# Fitting a minibinder to the loops of a DUF192 protein

The starting design is a 73-residue minibinder with three helices, set against a patch of loops on a bacterial DUF192 domain-containing protein.

Target sequence: MARILLPLLLLLTAWSGAHAQSTGFERSALIIETADGKQHRFSVELAVTPQQQAQGLMYRERLETEAGMLFLYEPPQEIAMWMKNTVIPLDMIFVDESGAVTGVAERTIPFSTQTIESPGLARAVLELNAGTAERLNIAPGARLIHQAFR

Starting binder: MPKYKIKLSRDKETGLADAPEFVRKTKEILKEDSSEETIEYLKEVLKKNVPNLSDEDAEEAIQWIKFRAKLEQ

The two are predicted to dock like this:
Amino acid sequence: MARILLPLLLLLTAWSGAHAQSTGFERSALIIETADGKQHRFSVELAVTPQQQAQGLMYRERLETEAGMLFLYEPPQEIAMWMKNTVIPLDMIFVDESGAVTGVAERTIPFSTQTIESPGLARAVLELNAGTAERLNIAPGARLIHQAFR
Amino acid sequence: MPKYKIKLSRDKETGLADAPEFVRKTKEILKEDSSEETIEYLKEVLKKNVPNLSDEDAEEAIQWIKFRAKLEQ
Repeated sequence: MARILLPLLLLLTAWSGAHAQSTGFERSALIIETADGKQHRFSVELAVTPQQQAQGLMYRERLETEAGMLFLYEPPQEIAMWMKNTVIPLDMIFVDESGAVTGVAERTIPFSTQTIESPGLARAVLELNAGTAERLNIAPGARLIHQAFR
Repeated sequence: MPKYKIKLSRDKETGLADAPEFVRKTKEILKEDSSEETIEYLKEVLKKNVPNLSDEDAEEAIQWIKFRAKLEQ
């Protein structure tokens, strides 16, 4: 007769960390190198967990000029972004696994629930204040320098 | 005849309505008057300035601003 071990040791120990994760984002340095070789430094918040990514920059009422949010997707996948409950107009920069910029959606409309799709597989999406991409010439041919890229 | 008249500045770079201005003005209104009539007016202002925004999404946005306004009191 087999002895049945009670799986008491397998109690769900996962407390929801959602409260802590939903209130905080880790900061990280990011450099964007444009096609002309110029480098631009940003201090970004990382959106890594599904909860962080769902929150994004929603409800933020300001974003400093050199600030942004870097959404990281592992594995790279097709991404649809939106401006739902987002007050700050943004530029959305789509980035592949190598850190290469694959596309930019400029001057997104606050509050809009229209989806903005990545041009193919995205390793990351970088959100910056609207107008930054035009001002700094961030477009395909630029790349992000960050430990998240190969 | 709306009790409040909101005029939004246009963003010089995009020509679009200034959303942070809308949020600030809406907070001040909702701190004093959160009646259904006022909320419907604010929803219509938002929908006028955001293409294809549904009534449900506009409602959600106004309720979020209302919640934030109450927290700031």

The binder's A19, V23, L46, V50 and A61 gather around the target's F111, while its L16 and P51 lie against the target's I109. Around these hydrophobic contacts, the binder forms salt bridges to the target's R107, E61 and K84.

The structures and binding outcomes described here are all computed predictions, not measurements. Each variant carries one mutation and is compared with the parent, the best design up to that point.

## The loop before helix 1

The binder's E13 sits in a loop and forms a salt bridge with the target's R107. E13D keeps the charge but shortens the side chain by one carbon. The mutation is predicted to be neutral, and the parent stays. D13 has no lasting contact with the target, which suggests that the salt bridge contributes little in this pose.

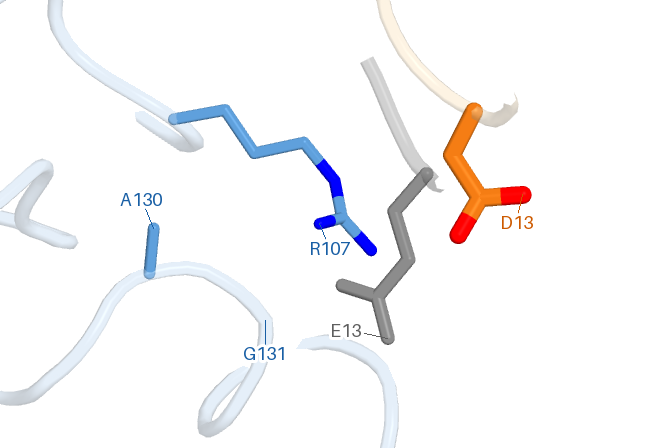
E13D beside the target's R107, A130 and G131, with the old side chain in gray, the new one in orange and target residues in blue. Dashes in these pictures mark polar contacts in a single prediction; only those that persist from model to model count as bonds in the text.

## Helix 1 and the target's E61

K27P replaces a lysine in the binder's helix 1 that pairs with the target's E61. This variant ranks far worse. P27 makes no stable contact and the binder shifts, losing the E13 salt bridge and the contact between its A61 and the target's F111, though it picks up others. Proline has no amide hydrogen to donate within a helix, so a disturbed backbone may matter more than the missing charge.

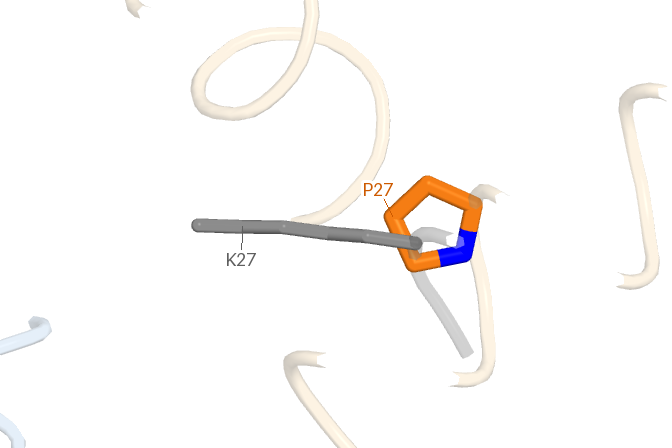
K27P, with the old binder overlaid on the new pose and no target residue near enough to draw.

Earlier in the same helix, the binder's P20 rests against the target's V87. P20L swaps its ring for a larger, branched side chain. The result ranks far better and becomes the parent.

L20 lies against the target's E61, and the binder settles into a different pose. Its E13 now adds a backbone hydrogen bond to the target's R107 and nestles against A130 and G131. The binder's E72 is no longer close to the like-charged target E61, while a hydrogen bond from the binder's E60 to the target's N85 is lost. The predicted gain probably owes much to this reseating, beyond anything leucine touches directly.

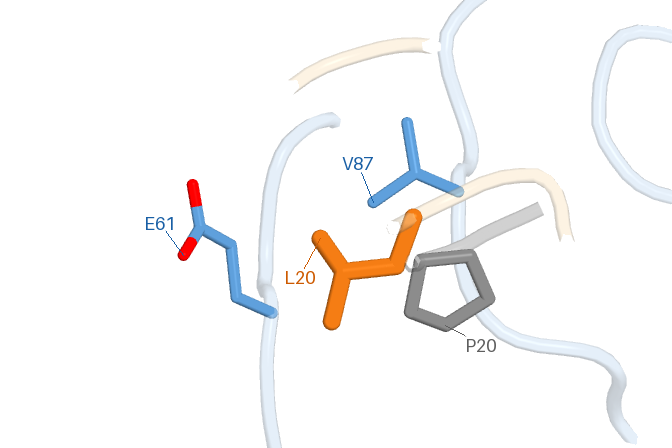
P20L with the target's E61 and V87.

## The loop facing R107 and I109

E13D comes up again, now on the P20L parent. Here the binder's glutamate has both a salt bridge and a backbone hydrogen bond with the target's R107, touches A130 and G131, and sits near the negative E134. This time the variant ranks far worse. D13 holds no consistent contact, and the binder's T14 and L16 also lose their original partners. Glutamate's reach seems to matter once the loop is seated this way: a mutation's effect depends on the design it is made in.

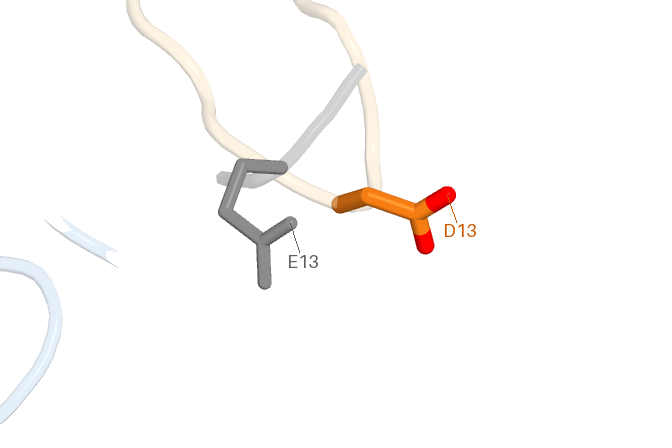
E13D on the P20L parent, with the old binder overlaid on the new pose and no target residue within drawing range.

Further along the loop, the binder's L16 leans on the target's I109, and L16D puts a charge in its place. The mutation is predicted to be harmful. D16 only grazes I109, and E13 loses its backbone hydrogen bond and its contacts with the target's A130 and G131. A carboxylate is a poor partner for isoleucine, and a new salt bridge from the binder's D57 to the target's K84 apparently cannot compensate.

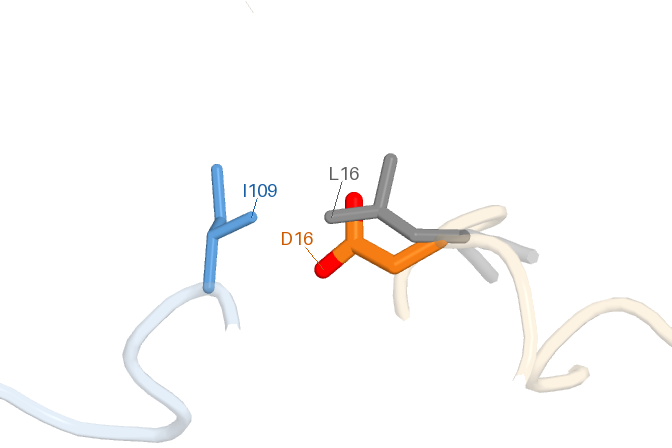
L16D next to the target's I109, with the old binder overlaid on the new pose.

## Around K84 and Q114

In helix 3, the binder's E60 forms a salt bridge with the target's K84. With E60H, the design ranks far worse. H60 finds no regular partner, and the distant E13 again loses its backbone bond and its fit against the target's A130 and G131. Histidine is mostly uncharged at neutral pH, so it likely cannot stand in for an acid opposite lysine.

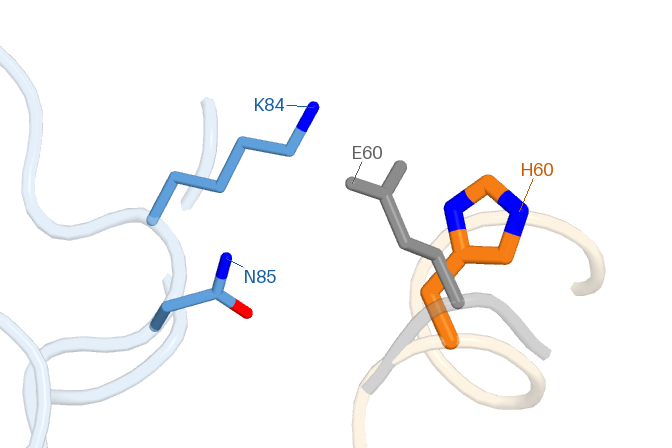
E60H with the target's K84 and N85.

N52H changes a residue in the binder's loop before helix 3, where asparagine only brushes the target's Q114. The variant ranks worse. H52 does make fuller contact with Q114, but the same E13 contacts disappear and the binder's E72 moves back toward the target's E61. The local gain seems to come at the expense of the overall pose.

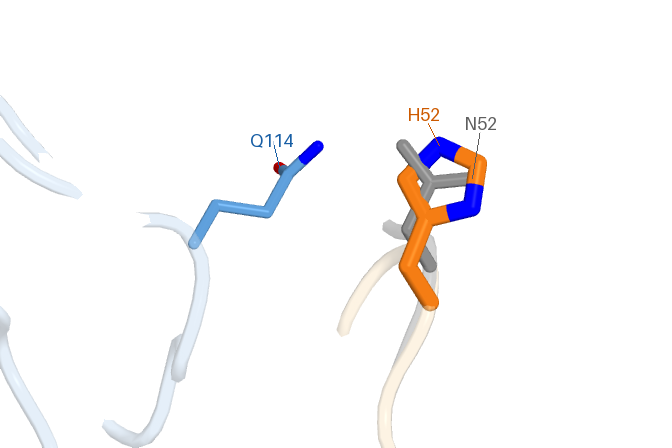
N52H beside the target's Q114.

## Position 20 and the E61 loop

The binder's L20 lies against the target's E61, and L20H offers that spot a polar ring. This mutation is predicted to be harmful. H20 forms a hydrogen bond to the backbone of E61 and touches the target's V87, so a contact list alone would make it look attractive. The contacts do not explain the drop, although partly burying a polar ring may cost more than the bond returns.

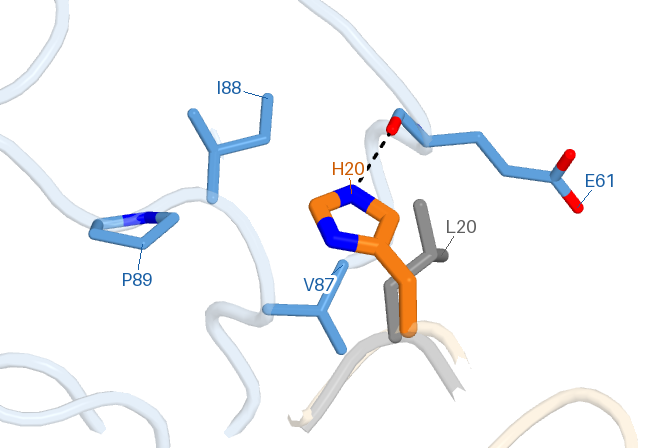
L20H among the target's E61, V87, I88 and P89, with the old binder overlaid on the new pose.

## Between R107 and E134

The binder's E13 pairs with the target's positive R107 but also lies near its negative E134. E13K reverses the charge, and the variant ranks worse. K13 forms a salt bridge with E134, but it now presses a positive charge against R107, without the backbone bond or the contacts with A130 and G131. Of the two charged neighbors, R107 appears to be the more valuable partner.

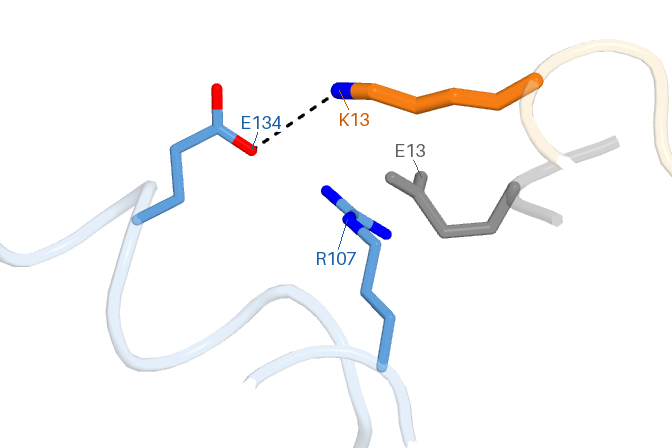
E13K with the target's R107 and E134, the old binder overlaid on the new pose.

E13M takes the charge off the same R107-bound residue while keeping a long side chain. The change is predicted to be very harmful. The pose shifts, M13 ends up against the target's P110 and F111, and the binder's T14 and L16 leave their former partners. Length without the acid is evidently not enough to hold the loop in place.

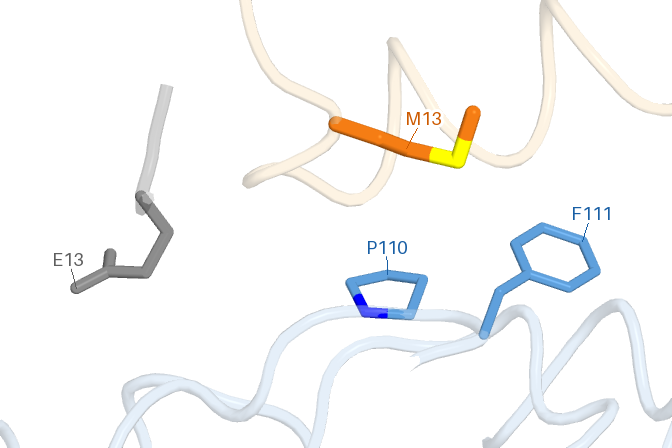
E13M by the target's P110 and F111, with the old binder overlaid on the new pose.

## Helix 3 against T113

The binder's D57 sits against the target's T113 and forms a hydrogen bond with it. D57F substitutes a large aromatic ring. This variant ranks far worse, and no reliable bound pose is predicted, so there are no new contacts to interpret. Phenylalanine's side chain cannot make that hydrogen bond, and it may also be too bulky for the space.

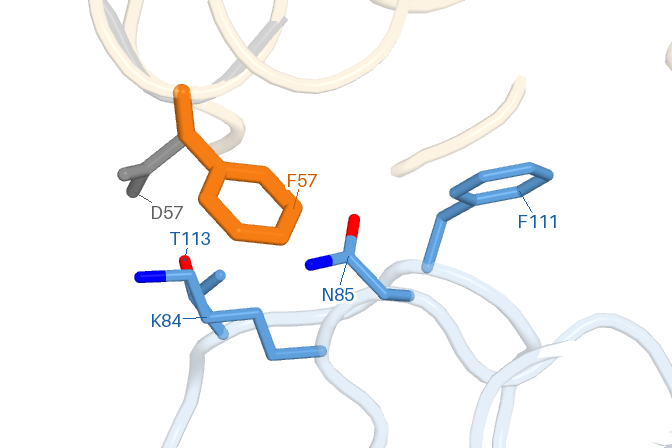
D57F overlaid on the parent's pose, with the target's K84, N85, F111 and T113.

## The R107 loop and neighboring helix 1

E13R places an arginine where the binder's glutamate pairs with the target's R107. It ranks far worse than the parent. R13 lies against R107, like charge to like charge, and forms no salt bridge with the target's E134. That missing compensation may be why it fares more poorly than lysine.

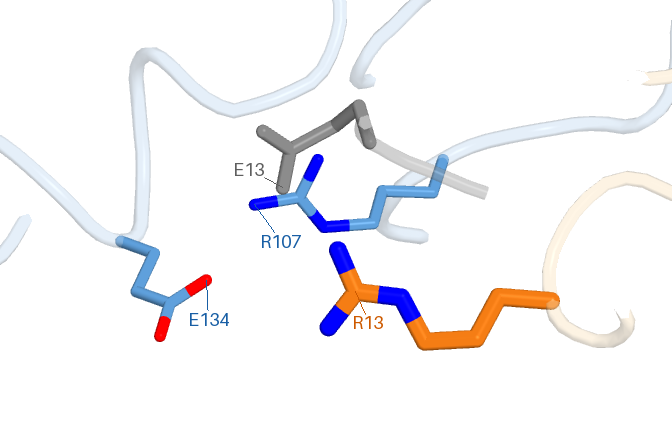
E13R with the target's R107 and E134, the old binder overlaid on the new pose.

L20M exchanges the binder's leucine, resting on the target's E61, for an unbranched and more flexible hydrophobic residue. Though conservative, the swap is predicted to be very harmful. M20 touches both E61 and the target's V87, but the binder's E13 slips off A130 and G131, its T14 leaves P89, and its E72 nears E61 again. With proline, histidine and methionine all ranking below leucine, this position seems to need a particular shape.

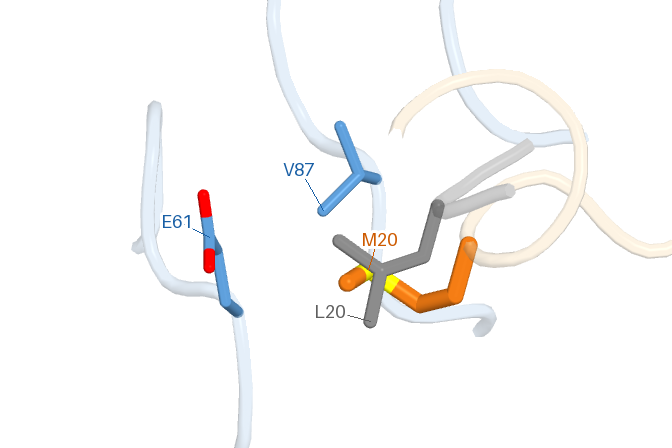
L20M with the target's E61 and V87.

In the parent, the binder's T14 touches the target's P89 and R107. T14D brings a second acid to this arginine's neighborhood. The design ranks far worse. D14 keeps no stable contact, the pose changes, and E13 loses both its salt bridge and its backbone bond to R107. Threonine probably serves as a small packing residue here, a role that a charged aspartate fills poorly.

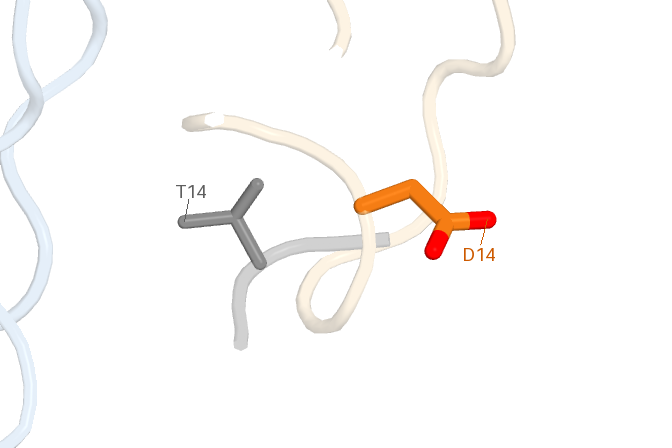
T14D, with the old binder overlaid on the new pose and no target residue close enough to show.

## Helix 3 against Y59

The binder's W64, in helix 3, rests on the target's Y59. W64M replaces the broad, rigid indole with a slimmer side chain. The variant ranks far better and takes over as the parent, carrying P20L with it.

M64 still touches Y59, and now the binder's V23, I65 and R68 reach it too. Tryptophan may have been holding these neighbors away, whereas methionine lets helices 1 and 3 close around the tyrosine. The salt bridge between the binder's K27 and the target's E61 disappears, which supports the idea that K27P did its damage mainly through the backbone.

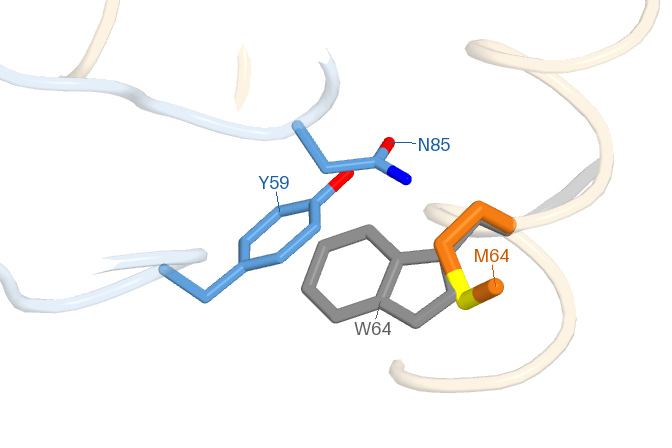
W64M with the target's Y59 and N85.

## The loop beside F111

The binder's L53, in the loop before helix 3, makes only glancing contact with the target's F111 and T113. L53I moves the side chain's branch closer to the backbone. It ranks worse, so the parent is kept. I53 just skims F111 and the K27 salt bridge returns, but E13 loses touch with the target's G131. These small changes give no clear explanation, though the new branching may alter the shape of the binder's loop.

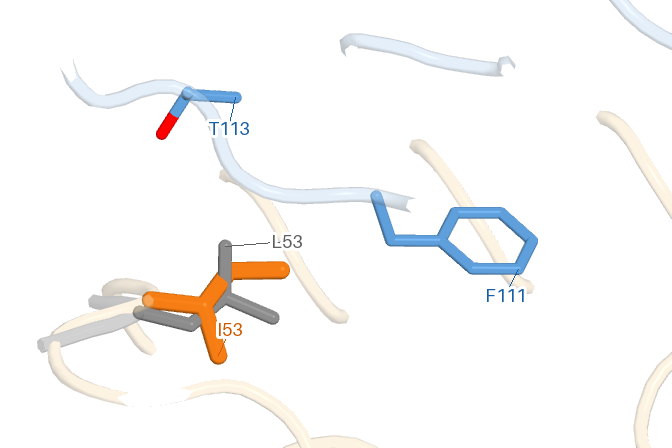
L53I near the target's F111 and T113.

## What this target wants

The best design overall combines P20L and W64M. It ranks far better than the start, and its interface is predicted with confidence.

Final binder: MPKYKIKLSRDKETGLADALEFVRKTKEILKEDSSEETIEYLKEVLKKNVPNLSDEDAEEAIQMIKFRAKLEQ

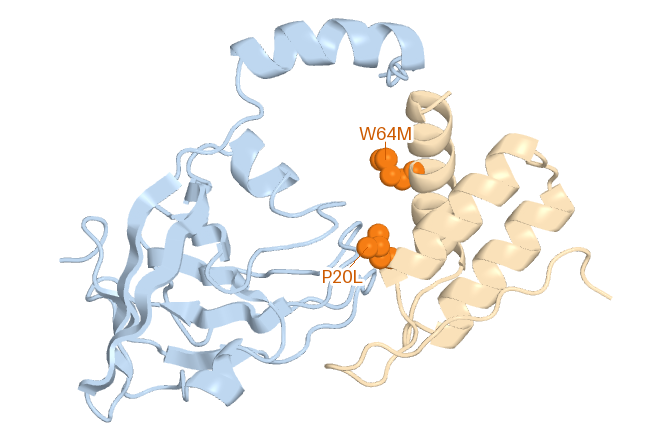
The final complex, with the target in pale blue, the binder in pale orange and the side chains changed from the start as orange spheres.

The predictions favor a hydrophobic center, with the binder's A19, V23, L46, V50 and A61 around the target's F111 and a nonpolar L16 against I109. Leucine is the preferred residue of those tried at binder position 20, beside the target's E61, which also pairs with the binder's R24 in the final model. At position 64, a slim methionine is favored over tryptophan, with V23, I65 and R68 joining it on the target's Y59.

Around that center, the models favor a full-length glutamate at binder position 13 for the target's R107, supported by threonine at 14. They also favor a small hydrogen-bonding residue, D57, against T113 and an acid, E60, opposite K84.

The changes to avoid, by these predictions, are a shorter, neutral or positive side chain at 13, aspartate at 14 or 16, proline at 27, a bulky ring at 57 and loss of the charge at 60. The loop before helix 3 does better with its original N52 and L53. Many lower-ranking variants loosen E13 even from a distance, so a new local contact is worth weighing against what the rest of the interface gives up.